# Mutations in a nanobody directed against a putative transcriptional regulator

The target is a putative transcriptional regulator from Actinomycetes.

Target sequence: MVKPTRVTNSIRALRYTRDEMTQAELAKRIGVTRQTVIAIEQGRYSPSLELAFQIAHVLGVPLDDVFQYPGEEK

Starting nanobody sequence: QLQLVESGGGLVQAGGSLRLSCTASGSIGNAGWFRQGPGKEREFVAYILRSSGSTYYADSVKGRFTISRDNAKNTLYLQMNSLKSEDTAVYYCAADYWSGGLSEWVWGKGTRVTVSS

The predicted pose of the binder on its target:
């Protein structure tokens, strides 16, 4: 069962700031599949705490700049 | 169906200043400015987070450009100072839009900036 999440993320935009890093390149650096990165970016999959910190480390920004809770309001 | 409309582009002399605006039809999430120069690929210029207000800049514009936002007006700004001929490009506003648990990255149509020597 897919549960709704209010966690939003800035990964797509932040990849642009990192020399337009592709989803595949991010996946390689954090040890997951490209499909997993796509799902995280879309809000369909919440990463583990460790994976979330790995993403922030790779993107070179604080965790709170990558993931936000509660999410962006419409 | 978020709509983004850029304005404020024009012809300006090198060393001059220009302020771009991006008006959205609704709430803007995290948002930024990108540009595409003649014969070049679209490149990142500046980005601002909605929640924290944290800003990020391309090295080529750092110290000269300032991104800001007015959430009450659904508007994003780019203040461009000390303009160079290399800044000539079509400037695009882009924003993250979250609806129904899904995200969408939305682009404006662009506004042209020409910097003359």
């Amino acid at each position: 069962m897919v549960k709704p999440t209010r966690v939003t993320n800035s990964i797509r935009a932040l990849r642009y700031t990192r020399d337009e890093m592709t989803q595949a390149e991010l996946a390689k650096r954090i040890g997951v599949t490209r499909q997993t990165v796509i799902a995280i970016e879309q809000g369909r999959y919440s990463p583990s705490l460790e994976l979330a910190f790995q993403i922030a480390h790779v993107l070179g920004v604080p965790l709170d700049d990558v993931f936000q809770y509660p999410g962006e309001e419409k | 169906q978020l709509q983004l409309v850029e304005s404020g582009g024009g012809l300006v002399q090198a060393g001059g200043s220009l302020r771009l605006s991006c008006t959205a039809s609704g709430s803007i999430g995290n948002a930024g400015w990108f540009r595409q120069g003649p014969g070049k690929e679209r490149e990142f210029v500046a980005y601002i987070l909605r929640s924290s207000g944290s800003t990020y800049y391309a090295d080529s514009v750092k110290g000269r450009f300032t991104i800001s936002r007015d959430n009450a007006k659904n508007t994003l700004y780019l203040q461009m100072n000390s303009l160079k001929s290399e800044d000539t490009a079509v400037y695009y506003c882009a924003a993250d839009y979250w609806s129904g648990g899904l995200s969408e990255w939305v682009w404006g149509k662009g506004t042209r900036v020409t910097v003359s020597s």

All structures and binding outcomes described here are computational predictions, and none has been measured.

## Trial 1: p.Asn30Asp

The mutation p.Asn30Asp is predicted to help binding. The starting design has no reliable placement on the target, whereas the variant docks with Asp30 hydrogen-bonded to target Ser10 and resting against Ser10 and Ala13. A carboxylate is a strong acceptor for a serine hydroxyl, which may explain the gain. This variant becomes the incumbent, the best design so far.

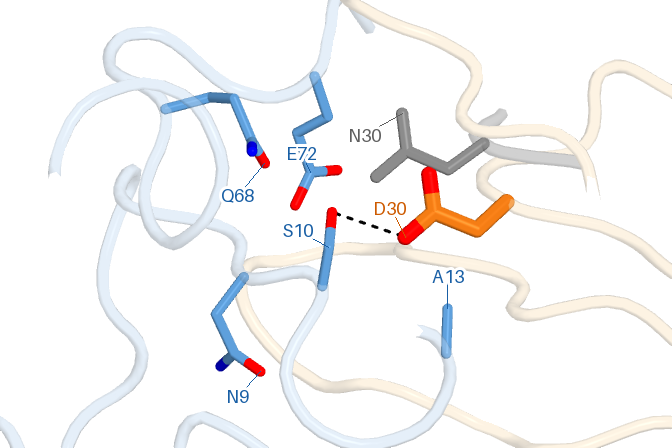
The p.Asn30Asp site, with the old side chain gray, the new one orange, and target residues, including Ser10 and Ala13, blue. The close-ups each come from a single predicted structure, whose polar contacts are dashed; the text goes by what most predictions agree on, which may be fewer bonds.

## Trial 2: p.Trp98Arg

For p.Trp98Arg, the computed consequence is a loss in complex formation. Binder Trp98 lies against target Thr8, Asn9, Gln42, Gly43 and Glu72, but with arginine no convincing complex emerges. A flexible, charged chain apparently cannot replace the broad indole in this design.

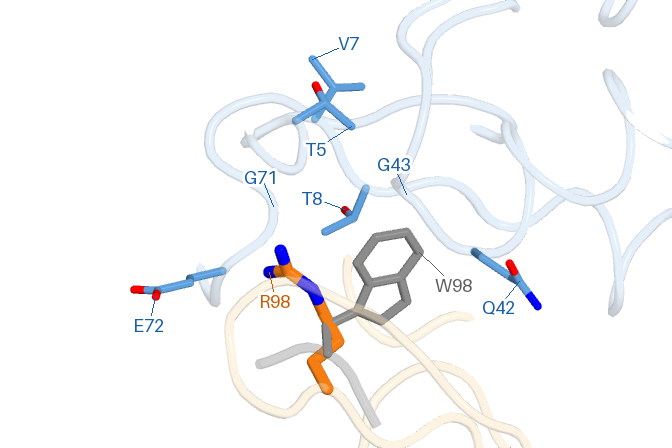
The p.Trp98Arg site with target Thr8, Gln42, Gly43 and Glu72.

## Trial 3: p.Asp30Asn, p.Trp98Tyr and p.Trp105Glu

The binder carrying p.Asp30Asn, p.Trp98Tyr and p.Trp105Glu roughly matches the incumbent in predicted binding. Its Asn30 keeps the hydrogen bond to target Ser10 but loses the packing, and of tryptophan's partners its Tyr98 retains only Thr8. Binder Glu105 lies against target Arg12, as Trp105 does, and adds a hydrogen bond to target Tyr16. Binder Leu49 and Leu102 also reach target Ser10 and Pro4, respectively. Gains and losses may cancel, and the combination is not kept.

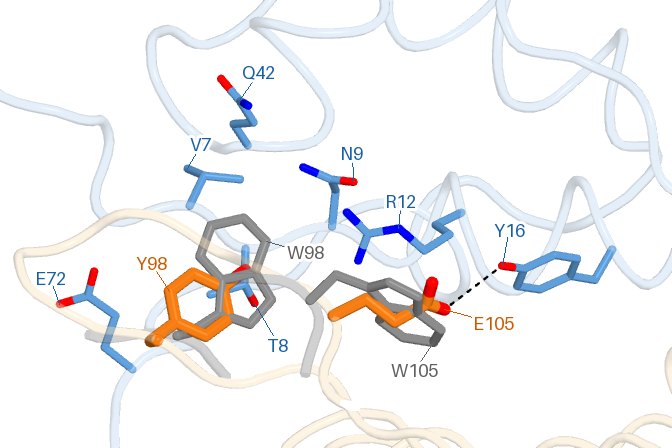
The p.Trp98Tyr and p.Trp105Glu sites with target Thr8, Arg12 and Tyr16.

## Trial 4: p.Ser103Met

In the model, p.Ser103Met seems to hurt binding. Binder Ser103 sits against target Gln42, their backbones joined by a hydrogen bond, while the methionine variant cannot be placed reliably. A longer, nonpolar chain may suit this polar patch poorly.

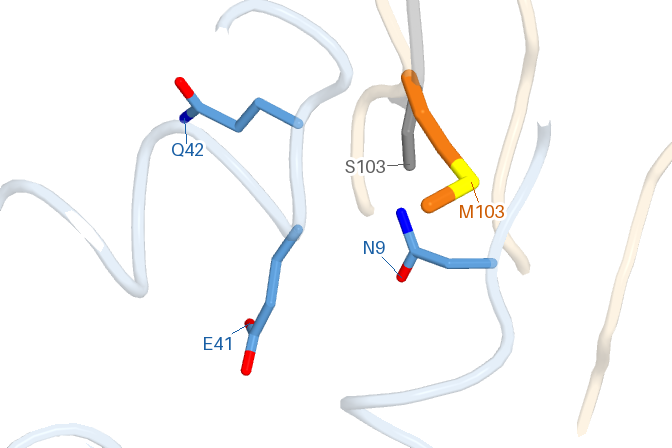
The p.Ser103Met site with target Asn9, Glu41 and Gln42.

## Trial 5: p.Trp98Ser

The mutation p.Trp98Ser brings a predicted loss in complex formation. Serine is too small to span the target surface that the indole covers, from Thr8 to Gln42 and Glu72, and the docking becomes uncertain. This incumbent seems to depend on that packing.

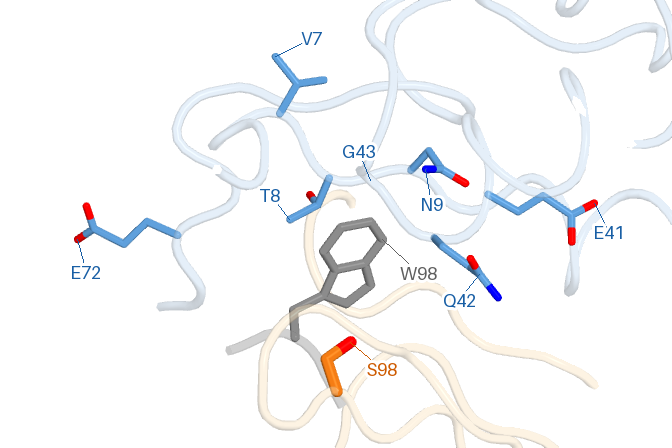
The p.Trp98Ser site with target Thr8, Asn9, Gln42 and Glu72.

## Trial 6: p.Ser103Asp

With p.Ser103Asp, the nanobody is expected to bind less well than the incumbent. The backbone pairing with target Gln42 gives way to an uncertain arrangement. Repulsion from nearby target Glu41 is a plausible cause.

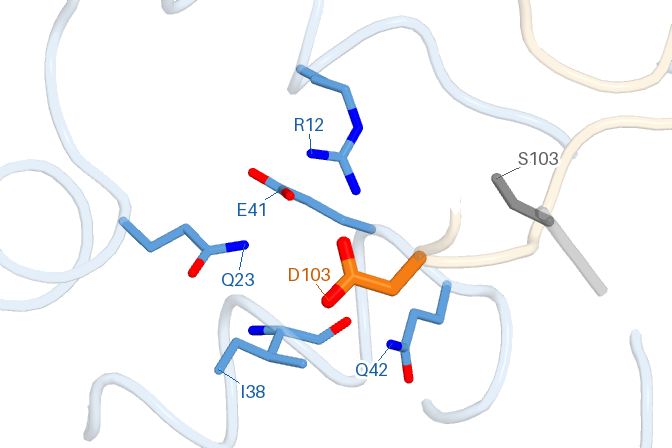
The p.Ser103Asp variant laid onto the incumbent's pose, with target Arg12, Glu41 and Gln42.

## Trial 7: p.Asp30Tyr

The mutation p.Asp30Tyr is predicted to hurt binding severely. Aspartate fits against target Ser10 and Ala13, whereas tyrosine leaves no well-defined complex. The ring may be too bulky here, and it also removes the charged acceptor.

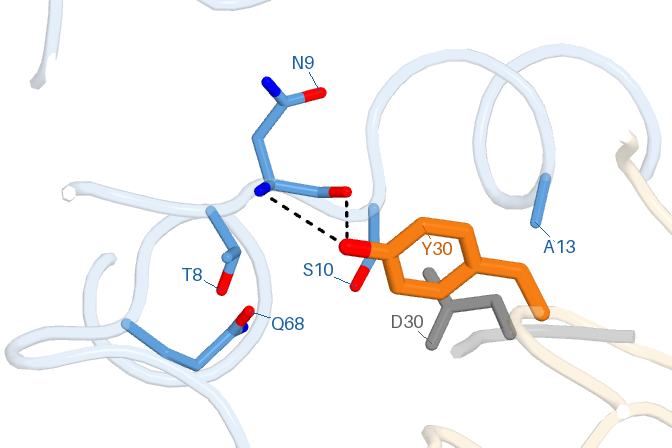
The p.Asp30Tyr site with target Asn9, Ser10 and Ala13.

## Trial 8: p.Gly100Ile

The modelled effect of p.Gly100Ile on complex formation is a loss. Binder Gly100 makes a backbone hydrogen bond to target Glu72, which isoleucine exchanges for packing against target Arg6. Binder Leu49 and Ser52 gain contact with target Asp65, but binder Phe44 and Leu102 lose their packing against target Glu20 and Arg44, respectively. Glycine may permit a loop shape that a branched residue disfavors.

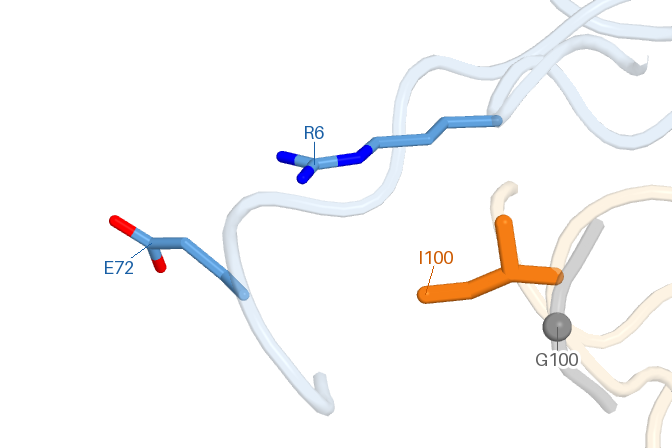
The p.Gly100Ile site with target Arg6 and Glu72.

## Trial 9: p.Trp105Glu

The binder carrying p.Trp105Glu far outperforms the incumbent in predicted binding. Glutamate preserves the packing against target Arg12 and adds a hydrogen bond to target Tyr16. An acid probably suits both neighbors, complementing the arginine's charge while accepting the tyrosine's hydrogen bond. The result suggests that the other two mutations in trial 3 together mask this benefit. The new incumbent carries Asp30 and Glu105.

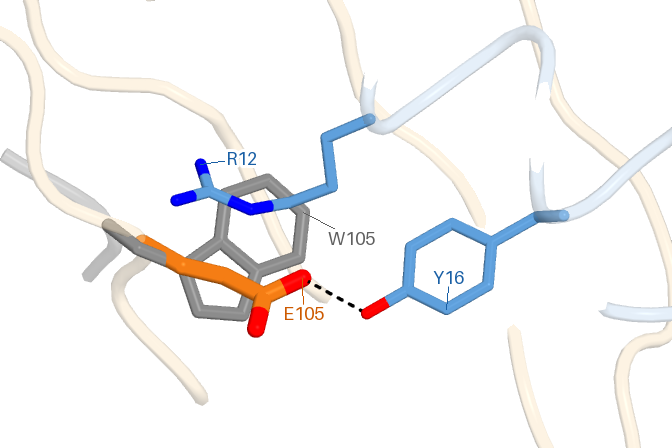
The p.Trp105Glu site with target Arg12 and Tyr16.

## Trial 10: p.Arg50Thr, p.Asp96Leu and p.Glu104Asp

Together, p.Arg50Thr, p.Asp96Leu and p.Glu104Asp are computed to hurt binding greatly. Binder position 50 loses its contact with target Glu72, and position 104 its glancing contact with target Arg12. The salt bridge from binder Asp96 to Arg12 disappears, with leucine only grazing target Asn9 and Arg12. Elsewhere, binder Asp30 loses its packing and Phe44 its backbone hydrogen bond to target Glu20, although binder Leu49 and Ser52 reach target Asp65. The broken salt bridge is a likely contributor, but it is not tested separately.

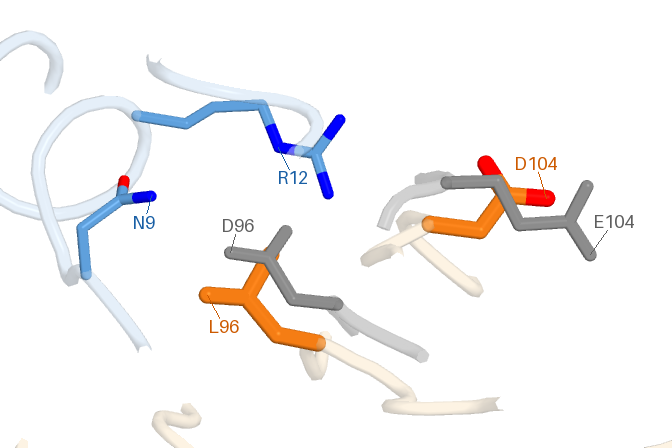
The p.Asp96Leu and p.Glu104Asp sites with target Asn9 and Arg12.

## Trial 11: p.Ser103Gln

For p.Ser103Gln, the prediction is a loss in complex formation. Glutamine keeps both the backbone hydrogen bond and the packing with target Gln42, so the contacts do not explain the decline.

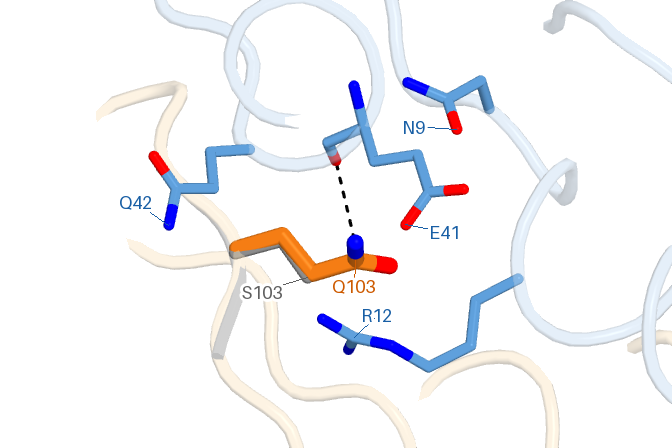
The p.Ser103Gln site with target Asn9, Glu41 and Gln42.

## Trial 12: p.Leu102Tyr

The p.Leu102Tyr variant is expected to bind about as well as the incumbent. Tyrosine retains leucine's contact with target Arg44, extends to Pro4 and Gly43, and hydrogen-bonds to the backbone of Val2. The wider footprint brings no clear advantage, and the incumbent stands.

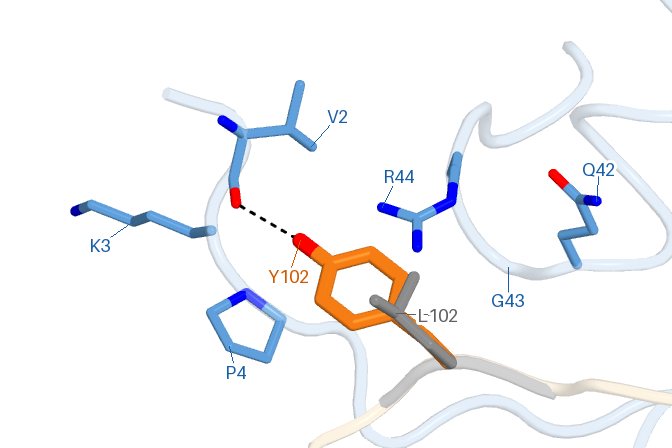
The p.Leu102Tyr site with target Val2, Pro4, Gly43 and Arg44.

## Trial 13: p.Leu102Tyr, p.Ser103Gln and p.Glu104Asn

Combining p.Leu102Tyr, p.Ser103Gln and p.Glu104Asn is predicted to help binding. Binder Tyr102 covers target Pro4, Gln42 and Gly43 as well as Arg44. Binder Gln103 keeps serine's contacts with target Gln42, adds packing against Thr8, and hydrogen-bonds to both the backbone and side chain of Asn9. Binder Asn104, peripheral like the glutamate it replaces, only brushes target Arg12 and Gln42. Meanwhile, binder Ser27 reaches target Lys74, and binder Trp98 withdraws from target Asn9, Gln42 and Gly43.

Alone, p.Leu102Tyr is neutral and p.Ser103Gln unfavorable, so the gain may reflect a joint rearrangement of the loop, the removal of charge at position 104, or both. All three mutations pass into the new incumbent.

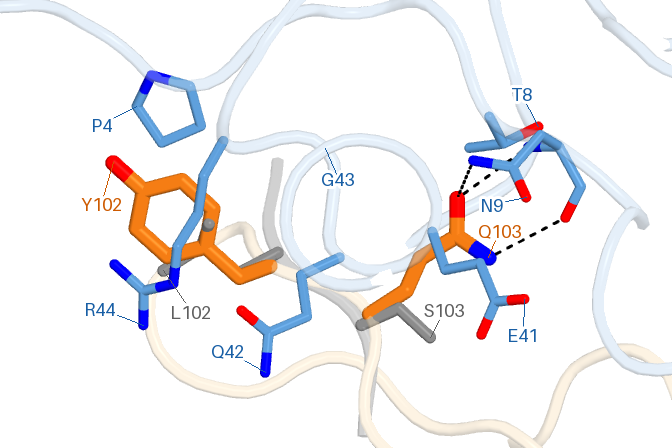
The p.Leu102Tyr and p.Ser103Gln sites with target Pro4, Thr8, Asn9, Gln42 and Arg44.

## Trial 14: p.Trp98Arg

On this incumbent, p.Trp98Arg makes essentially no difference to computed complex formation. Arginine keeps tryptophan's contacts with target Thr8 and Glu73, loses Glu72, and hydrogen-bonds to the backbone of Thr5. The contrast with trial 2 may arise because binder Tyr102 and Gln103 now cover surface that previously depended on the indole. Trp98 is retained.

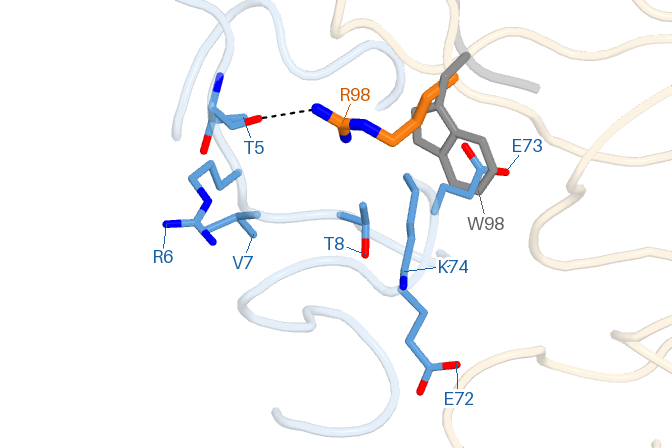
The p.Trp98Arg site with target Thr5, Thr8, Glu72 and Glu73.

## Trial 15: p.Asp30Glu

The binder carrying p.Asp30Glu falls far below the incumbent in predicted binding. Glutamate still hydrogen-bonds to target Ser10 but no longer rests against Ala13. Binder Ser27, Tyr102 and Gln103 also lose target Lys74, Gly43 and Thr8, respectively. Since the charge is unchanged, the extra methylene probably shifts how the nanobody sits.

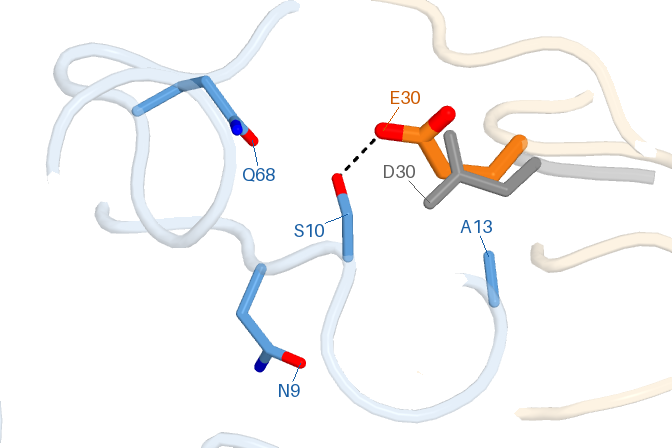
The p.Asp30Glu site with target Ser10 and Ala13.

## Trial 16: p.Gln103Glu

In the model, p.Gln103Glu weakens binding sharply. The hydrogen bonds to target Asn9 and Gln42 vanish, leaving only marginal contact with these residues and Glu41. Binder Ser27 and Ser51 also separate from target Lys74 and Gln68. Glutamate resembles glutamine in shape but lacks its amide donor and may be repelled by target Glu41, as proposed for aspartate in trial 6.

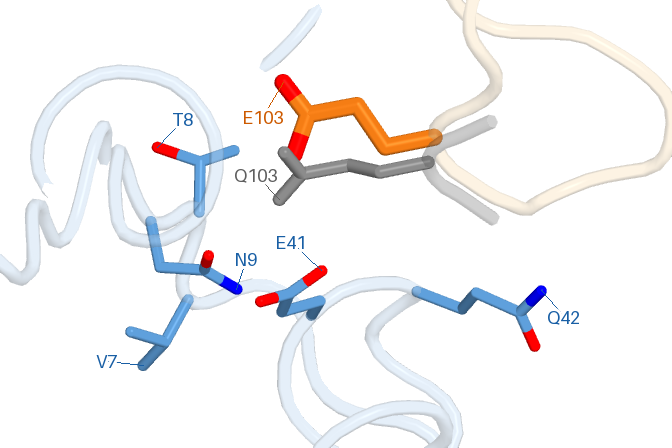
The p.Gln103Glu site with target Thr8, Asn9, Glu41 and Gln42.

## The final design and the target's preferences

The best design is that of trial 13, carrying p.Asn30Asp, p.Leu102Tyr, p.Ser103Gln, p.Glu104Asn and p.Trp105Glu. It is predicted to bind far better than the starting nanobody, with moderate confidence in the modelled interface.

Final sequence: QLQLVESGGGLVQAGGSLRLSCTASGSIGDAGWFRQGPGKEREFVAYILRSSGSTYYADSVKGRFTISRDNAKNTLYLQMNSLKSEDTAVYYCAADYWSGGYQNEVWGKGTRVTVSS

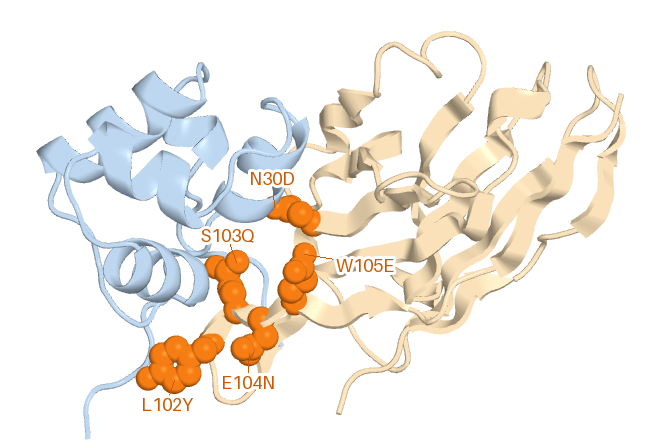
The whole final complex, with the target pale blue, the binder pale orange, and side chains that differ from the start as orange spheres.

The predictions favor precisely placed acids on the binder: a short aspartate at position 30 against target Ser10 and Ala13, and a glutamate at 105 that, in the final complex, forms a salt bridge with target Arg12 and a hydrogen bond with Tyr16. Salt bridges from binder Asp96 and Arg50 to target Arg12 and Glu72 appear worth preserving, although they are altered only together. Binder Phe34, Phe44, Tyr47 and Tyr56, never varied, supply aromatic packing around target Tyr16 and Thr17.

In the binder's long loop, the predictions favor glycine at 100 and Tyr102, Gln103 and Asn104 as a set, placing a ring over target Pro4 and Arg44 and a neutral amide beside target Asn9. Binder position 98 prefers tryptophan, with arginine tolerated only in the final background. The predictions disfavor glutamate or tyrosine at 30, isoleucine at 100, and methionine, an acid or a lone change to glutamine at 103.